Mutating a minibinder against Buchnera aphidicola 2-iminobutanoate/2-iminopropanoate deaminase

The target was 2-iminobutanoate/2-iminopropanoate deaminase from Buchnera aphidicola: MFKKKNTVRKLFGPYSPIIKTDNLFFLSGQIPVNATTGIIPQGVNEQTTLILENIYILLKKNKLKLKNIVKITIFTTKMDKLNEINLSYKKFFKKNNIRYPARSCIGVSQLPKNVAIEIEAVASLSVE

The starting binder was: QELEEVDEDIFRILLRQWRLFVEENRGLSDAELRRIAADGSSPMLPETAERFVREADEVIAEVRAQ

The predicted pose of the binder on its target:
């Protein structure tokens, strides 16, 4: 189902997308919503790439860079496809020439809007 | 309604996401795709929105030519 009238930029819930305390920034979990169309792609590799791009957009709007990410937590309903998720994840960080942050990946039973992947990030201004 | 500044890096990301959508939705008409792109550009400053719609249309043509 296409959502032409309610763009992704109007969707929000009872949480802040990002909160700063001292030099740390805590990003809310991101789901793979296309920023232009509001549509969620089907594949795990597409969902992974989309989320990481949306995290980058959020970081940039807060004057942060990808290198400032210190922790990533991946939640997925598709642990059986972890290899595909890792491939897209690696490609994103290599394309941007960024070292990998600390990471957890956790299998869950269900995620909002029945997505396969949700990713939350912590960033720090103190990253050298 | 507040309009958003979209710098070049963000613009390129939005255009890449647009290409993914067009590739996954080849069955939609050009008119429908153009309308979706126009709707998605609505938060952008006018000059940037015009550029996005123009470049989004170029993506449609590129995908059709594949």
């Amino acid at each position: 189902m296409f959502k032409k009238k309610n763009t992704v930029r109007k969707l929000f819930g009872p949480y802040s997308p990002i909160i700063k305390t001292d030099n740390l920034f805590f990003l809310s979990g991101q789901i793979p919503v296309n920023a232009t169309t509001g549509i969620i792609p089907q594949g795990v590799n597409e969902q992974t790439t989309l989320i990481l791009e949306n995290i980058y957009i959020l970081l940039k709007k807060n004057k942060l860079k990808l290198k400032n990410i210190v922790k990533i937590t991946i939640f997925t309903t598709k642990m059986d496809k972890l290899n595909e998720i890792n491939l897209s994840y690696k490609k994103f960080f290599k394309k941007n020439n960024i070292r990998y942050p600390a990471r957890s990946c956790i299998g869950v039973s269900q995620l909002p809007k029945n997505v396969a992947i949700e990713i939350e990030a912590v960033a720090s201004l103190s990253v050298e | 309604q507040e309009l958003e500044e979209v710098d070049e890096d963000i613009f390129r990301i939005l255009l890449r996401q647009w290409r993914l959508f067009v590739e996954e939705n080849r069955g939609l008409s050009d008119a429908e795709l153009r309308r979706i792109a126009a709707d998605g550009s609505s938060p952008m400053l006018p000059e940037t929105a015009e550029r996005f719609v123009r470049e989004a249309d170029e993506v449609i043509a590129e995908v059709r030519a594949q």

All structures here were modelled, and every effect on binding is a prediction drawn from them, not a measurement.

The first step changed the binder's D to P at position 9 and R to A at position 35. The predicted outcome was a large loss of affinity. D9 had hydrogen-bonded to target Y56 and paired with target K60, while R35 had no lasting contact. Proline can make neither bond and may disturb the first helix, though no reliable complex emerged to show this.

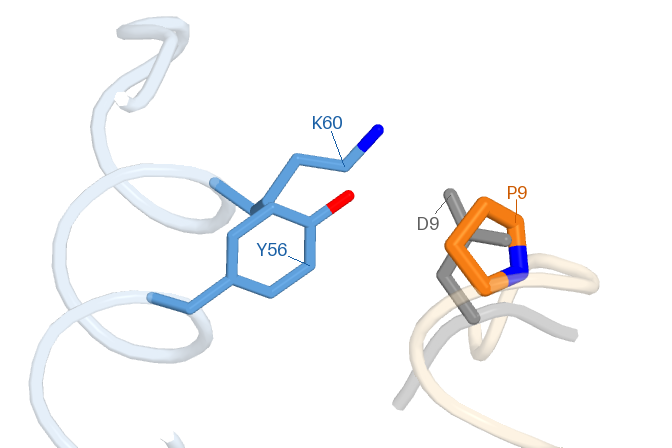
D to P at position 9 near target Y56 and K60, with the old side chain gray, the new one orange and target residues blue. Throughout, dashed lines are the polar contacts of just the one model drawn; the text follows the consensus of the predictions, so the two can differ.

With Q to R at position 17 and I to L at position 36, computed binding was far weaker. Q17 had hydrogen-bonded to target N34, A35, E53 and N54 while resting on L50, and I36 had touched target T37. The variant could not be placed with confidence; arginine is probably too long for that polar network.

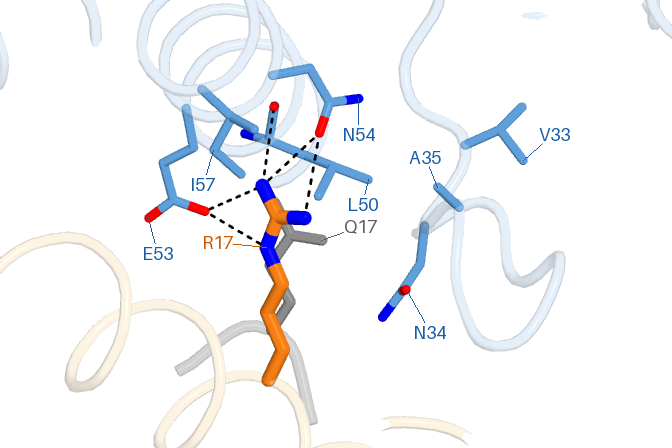
Q to R at position 17 among target N34, A35, L50, E53 and N54.

The binder with Q to I at position 17 and G to K at position 40 was a much weaker predicted hit than the starting design. Its placement was uncertain. Isoleucine lacks glutamine's hydrogen-bonding amide, and lysine adds bulk where glycine had just grazed target T36, so either could have hurt.

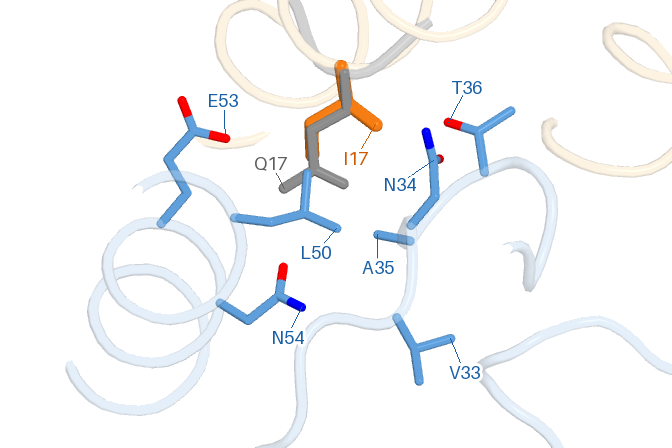
Q to I at position 17, overlaid on the earlier pose, near target N34, E53 and N54.

For I to F at position 36 and P to F at position 43, modelled affinity improved greatly, and this became the working design. F36, on the second helix, lay against target T37 as isoleucine had. In the loop, P43 had brushed target R9, whereas F43 had no steady partner. Binder E24 also gained a hydrogen bond to the backbone of target Q42. These modest changes do not fully explain the gain or single out either mutation.

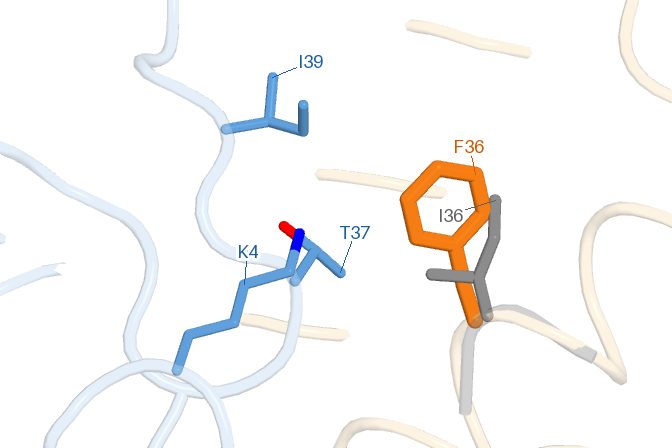
I to F at position 36 near target K4, T37 and I39.

Next came Q to F at position 17 and E to Y at position 24, and the prediction was a steep loss of affinity. No dependable pose resulted. Tyrosine removed a negative charge near target E46, but risked E24's contacts with target P41 and Q42, and phenylalanine could not supply the side-chain hydrogen bonds of Q17.

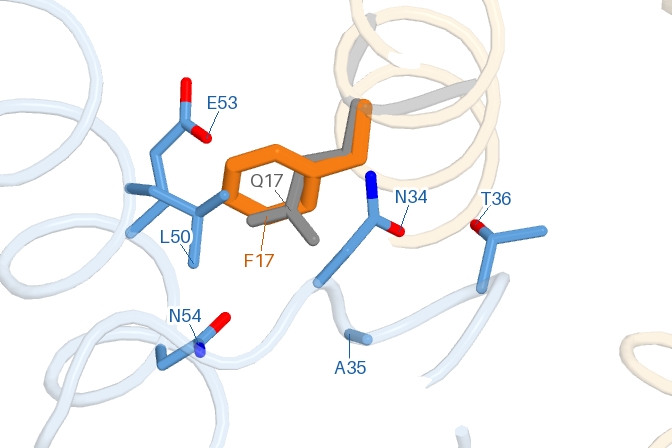
Q to F at position 17, overlaid on the earlier pose, near target N34, E53 and N54.

After E to F at position 4, D to I at position 9 and L to S at position 14, binding was expected to be far weaker. The docking was unresolved, but the step removed the acids paired with target K61 and K60 and shrank the leucine lying on target A35. Any of these losses could have mattered.

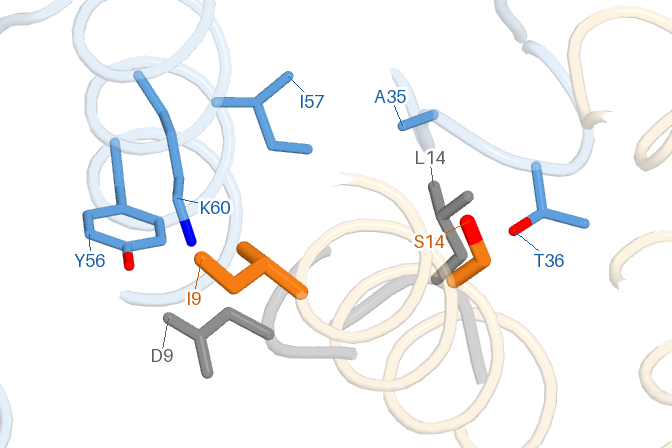
D to I at position 9 and L to S at position 14, overlaid on the earlier pose, near target A35, Y56 and K60.

A variant carrying I to R at position 10, I to V at position 13 and F to W at position 36 was predicted to bind much less well than the working design. It found no convincing pose. I10 had touched target I57 and K60, where arginine might be repelled. Valine offers less surface to target E53, Y56 and I57, and tryptophan may crowd target T37.

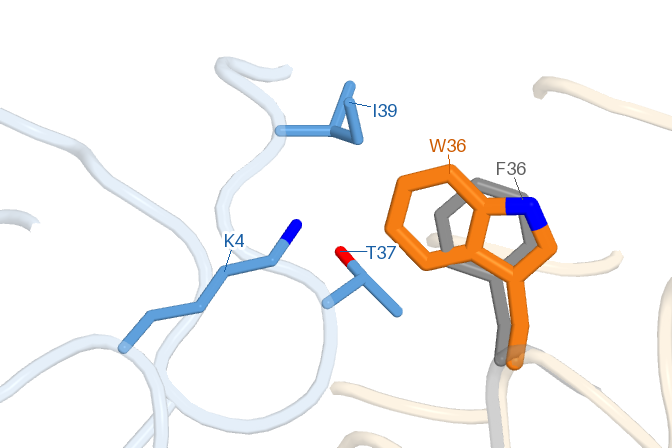
F to W at position 36, overlaid on the earlier pose, near target K4, T37 and I39.

With D to S at position 39 and F to H at position 43, computed affinity declined sharply. D39 had formed a salt bridge with target K3, which serine cannot make, while F43 had no stable contact. Without a trustworthy complex, the size of the drop remained unexplained.

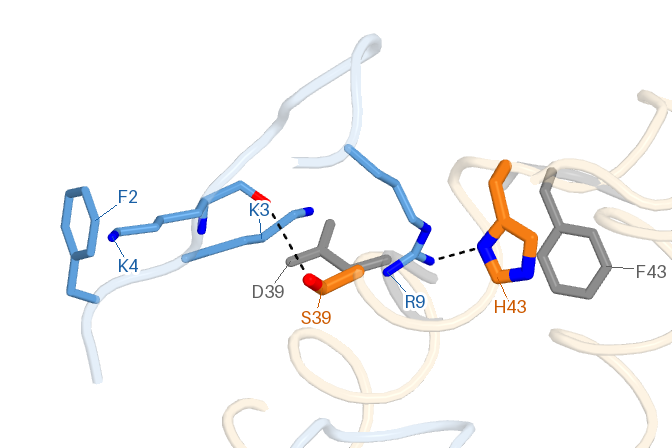
D to S at position 39 and F to H at position 43 near target K3, K4 and R9.

The following step made V to A at position 22 and V to L at position 53. The predicted outcome was a gain of affinity, and both were carried forward. These positions, on the first and third helices, had no steady target contact before or after, and binder W18 lost its contact with target T37. The interface does not explain the gain; better packing within the binder is one possibility.

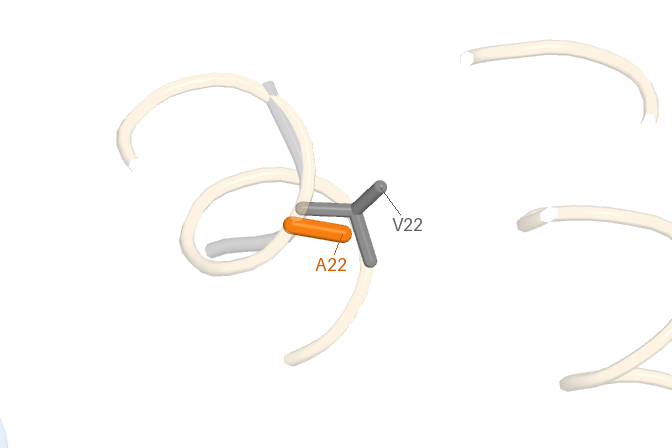
V to A at position 22, with no target residue close enough to draw.

Following E to F at position 2 and Q to V at position 17, modelled binding was far weaker. Position 2 engaged nothing consistently in either form. V17 touched target L50 and E53 but kept none of glutamine's hydrogen bonds. The binder shifted, separating D9 from target Y56 and I10 from target I57, and bringing R16 near the like-charged target K95. This suggests that Q17 holds the first helix in register.

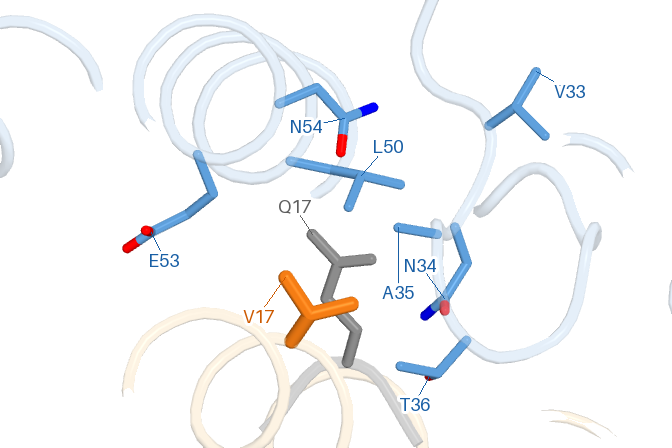
Q to V at position 17 among target N34, A35, L50, E53 and N54.

The binder with I to E at position 10 and D to E at position 39 was a far weaker predicted hit than the working design. E10 retained contact with target I57 and added a salt bridge to K61, while position 39 had no steady partner either way. Binder D9 stopped packing against target Y56, but that hardly accounts for so large a fall.

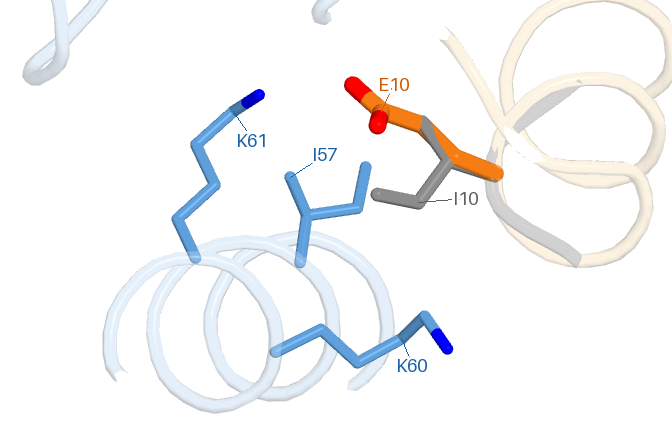
I to E at position 10 beside target I57, K60 and K61.

For D to L at position 9 and F to Y at position 43, expected affinity fell steeply. The model settled on no clear arrangement. Leucine cannot reproduce aspartate's polar bonds to target Y56 and K60, and tyrosine added a hydroxyl to a ring that by now rested on target R9.

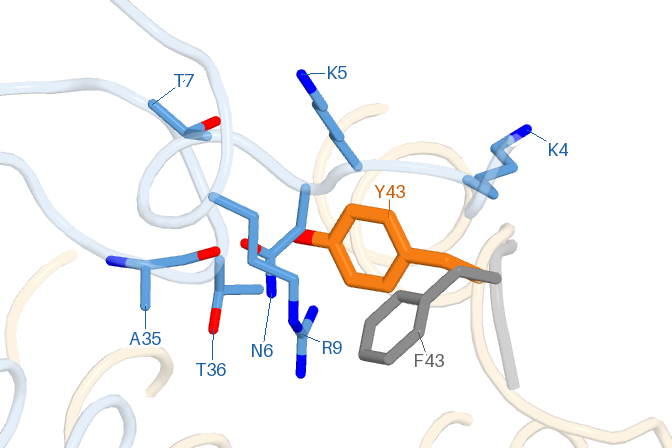
F to Y at position 43, overlaid on the earlier pose, near target K5, R9 and T36.

Then came Q to E at position 1, G to F at position 40 and F to N at position 43, with a large predicted loss of affinity. The pose was unreliable. Q1 had no regular contact, so likelier causes were a bulky ring close to target T36 or the removal of the ring lying against target R9.

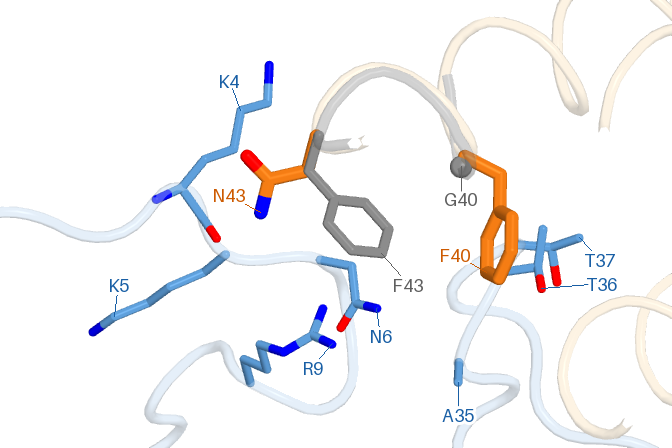
G to F at position 40 and F to N at position 43, overlaid on the earlier pose, near target R9 and T36.

After I to E at position 10, W to F at position 18 and L to A at position 20, computed binding was stronger, and all three entered the working design. E10 still touched target I57 and now paired with both R9 and K61. F18 kept tryptophan's contact with target T36, while A20 stayed against target E46 but no longer reached P41. An acid plausibly suits the basic patch, yet E10 had also appeared in a much poorer variant, so it cannot take the credit alone.

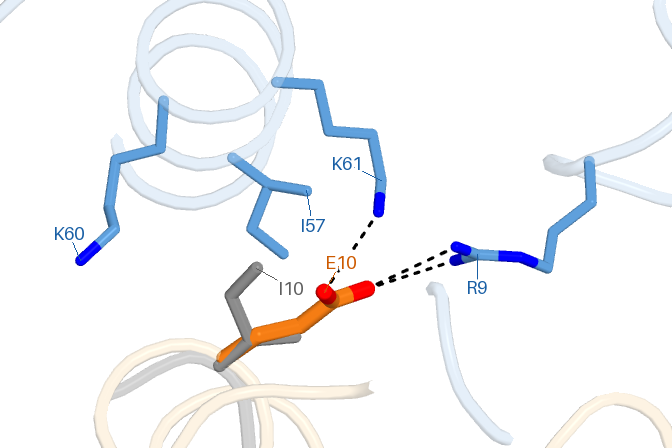
I to E at position 10 among target R9, I57, K60 and K61.

A variant with A to L at position 20 and A to K at position 49 was modelled as a weaker binder than the working design. Leucine regained target P41, and position 49 remained without a steady contact. However, the salt bridges from binder E10 to target R9 and binder R16 to target E46 disappeared, and binder E24 sat near that same acid. Poorer charge pairing may have outweighed the extra packing.

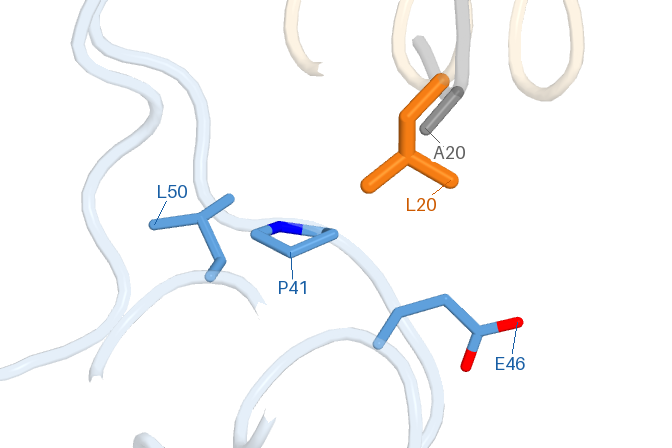
A to L at position 20 near target P41, E46 and L50.

With D to F at position 7 and F to Y at position 43, predicted affinity dropped heavily. No credible complex was obtained. Losing the salt bridge from loop residue D7 to target K60 is a reasonable cause, although both variants with tyrosine in place of the ring on target R9 fared badly.

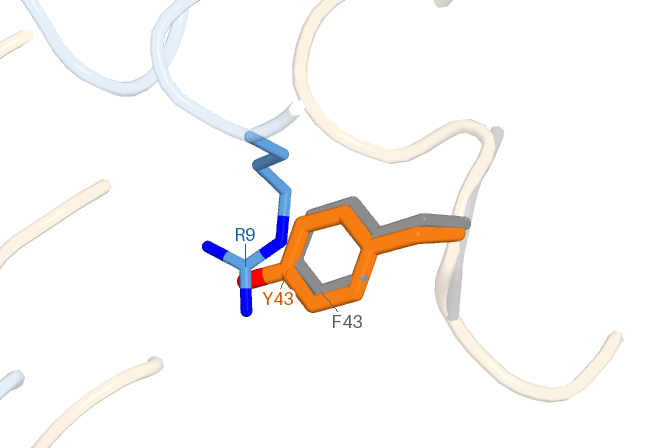
F to Y at position 43, overlaid on the earlier pose, beside target R9.

Another step combined Q to I at position 17 with F to R at position 21. The computed outcome was a large loss of affinity. The binding geometry was uncertain, but the variant lacked both the Q17 amide and the ring that had covered target T37 and I39, a largely nonpolar surface probably ill suited to arginine.

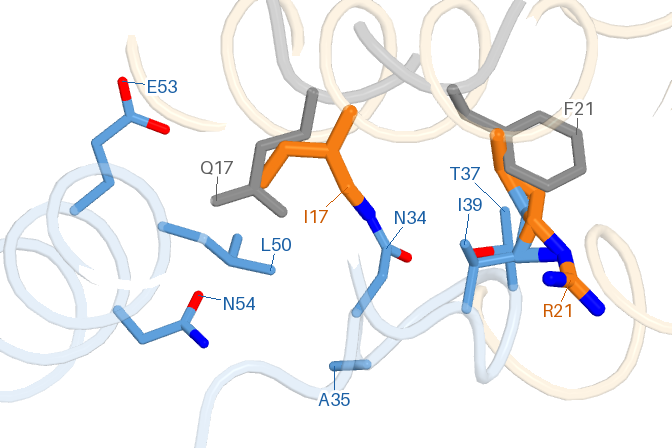
Q to I at position 17 and F to R at position 21 near target N34, T37, I39, E53 and N54.

After E to Y at position 4 and F to I at position 21, binding was predicted to be much weaker. This variant had no well-defined pose. Tyrosine cannot replace the salt bridges from E4 to target R9 and K61, and isoleucine may cover target T37 and I39 less well than phenylalanine.

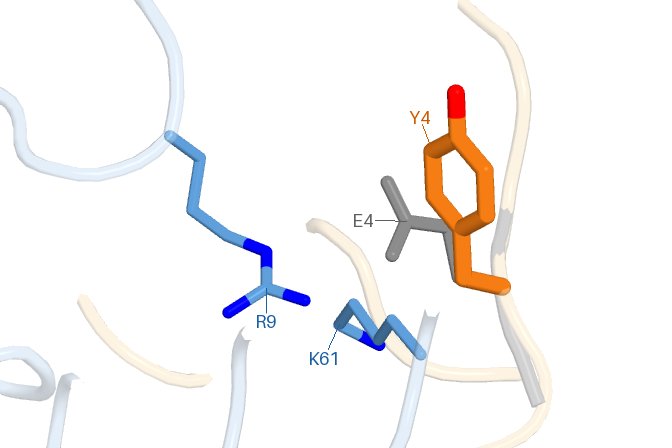
E to Y at position 4, overlaid on the earlier pose, near target R9 and K61.

The best design overall, predicted to bind far better than the start, carried E10, F18, A20, A22, F36, F43 and L53: QELEEVDEDEFRILLRQFRAFAEENRGLSDAELRRFAADGSSFMLPETAERFLREADEVIAEVRAQ

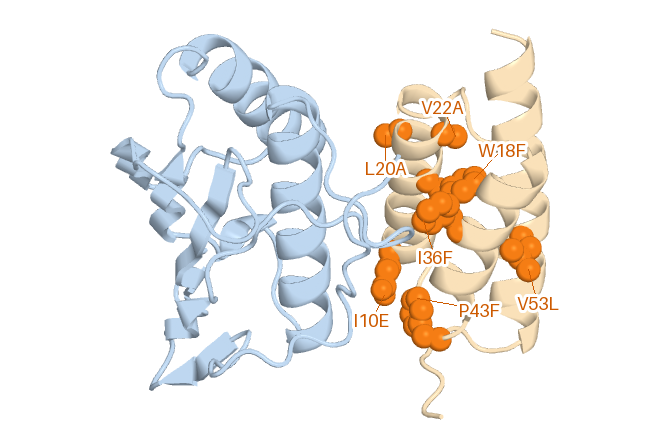
The final complex, with the target pale blue, the binder pale orange and side chains that differ from the start as orange spheres.

Against this target, the predictions favor a helix anchored by glutamine at position 17, hydrogen-bonded to target N34, A35, E53 and N54. They also favor acids at binder positions 4, 7 and 9 facing target R9, K60 and K61, with glutamate at 10 acceptable in some combinations. Along that helix, I13 supplies nonpolar packing against target Y56 and I57, and R16 pairs with target E46 and E53. Phenylalanines at 18, 21, 36 and 52 cover the target loop around T36, T37 and I39, and another at 43 meets target R9. Alanine sufficed at position 20.

The predictions disfavor replacing Q17, removing the acids near the binder's N terminus, substituting F21 or F43, and putting bulk at G40. Because every step combined mutations, these preferences are inferences, firmest at positions such as 9 and 17, where several different replacements all accompanied large predicted losses.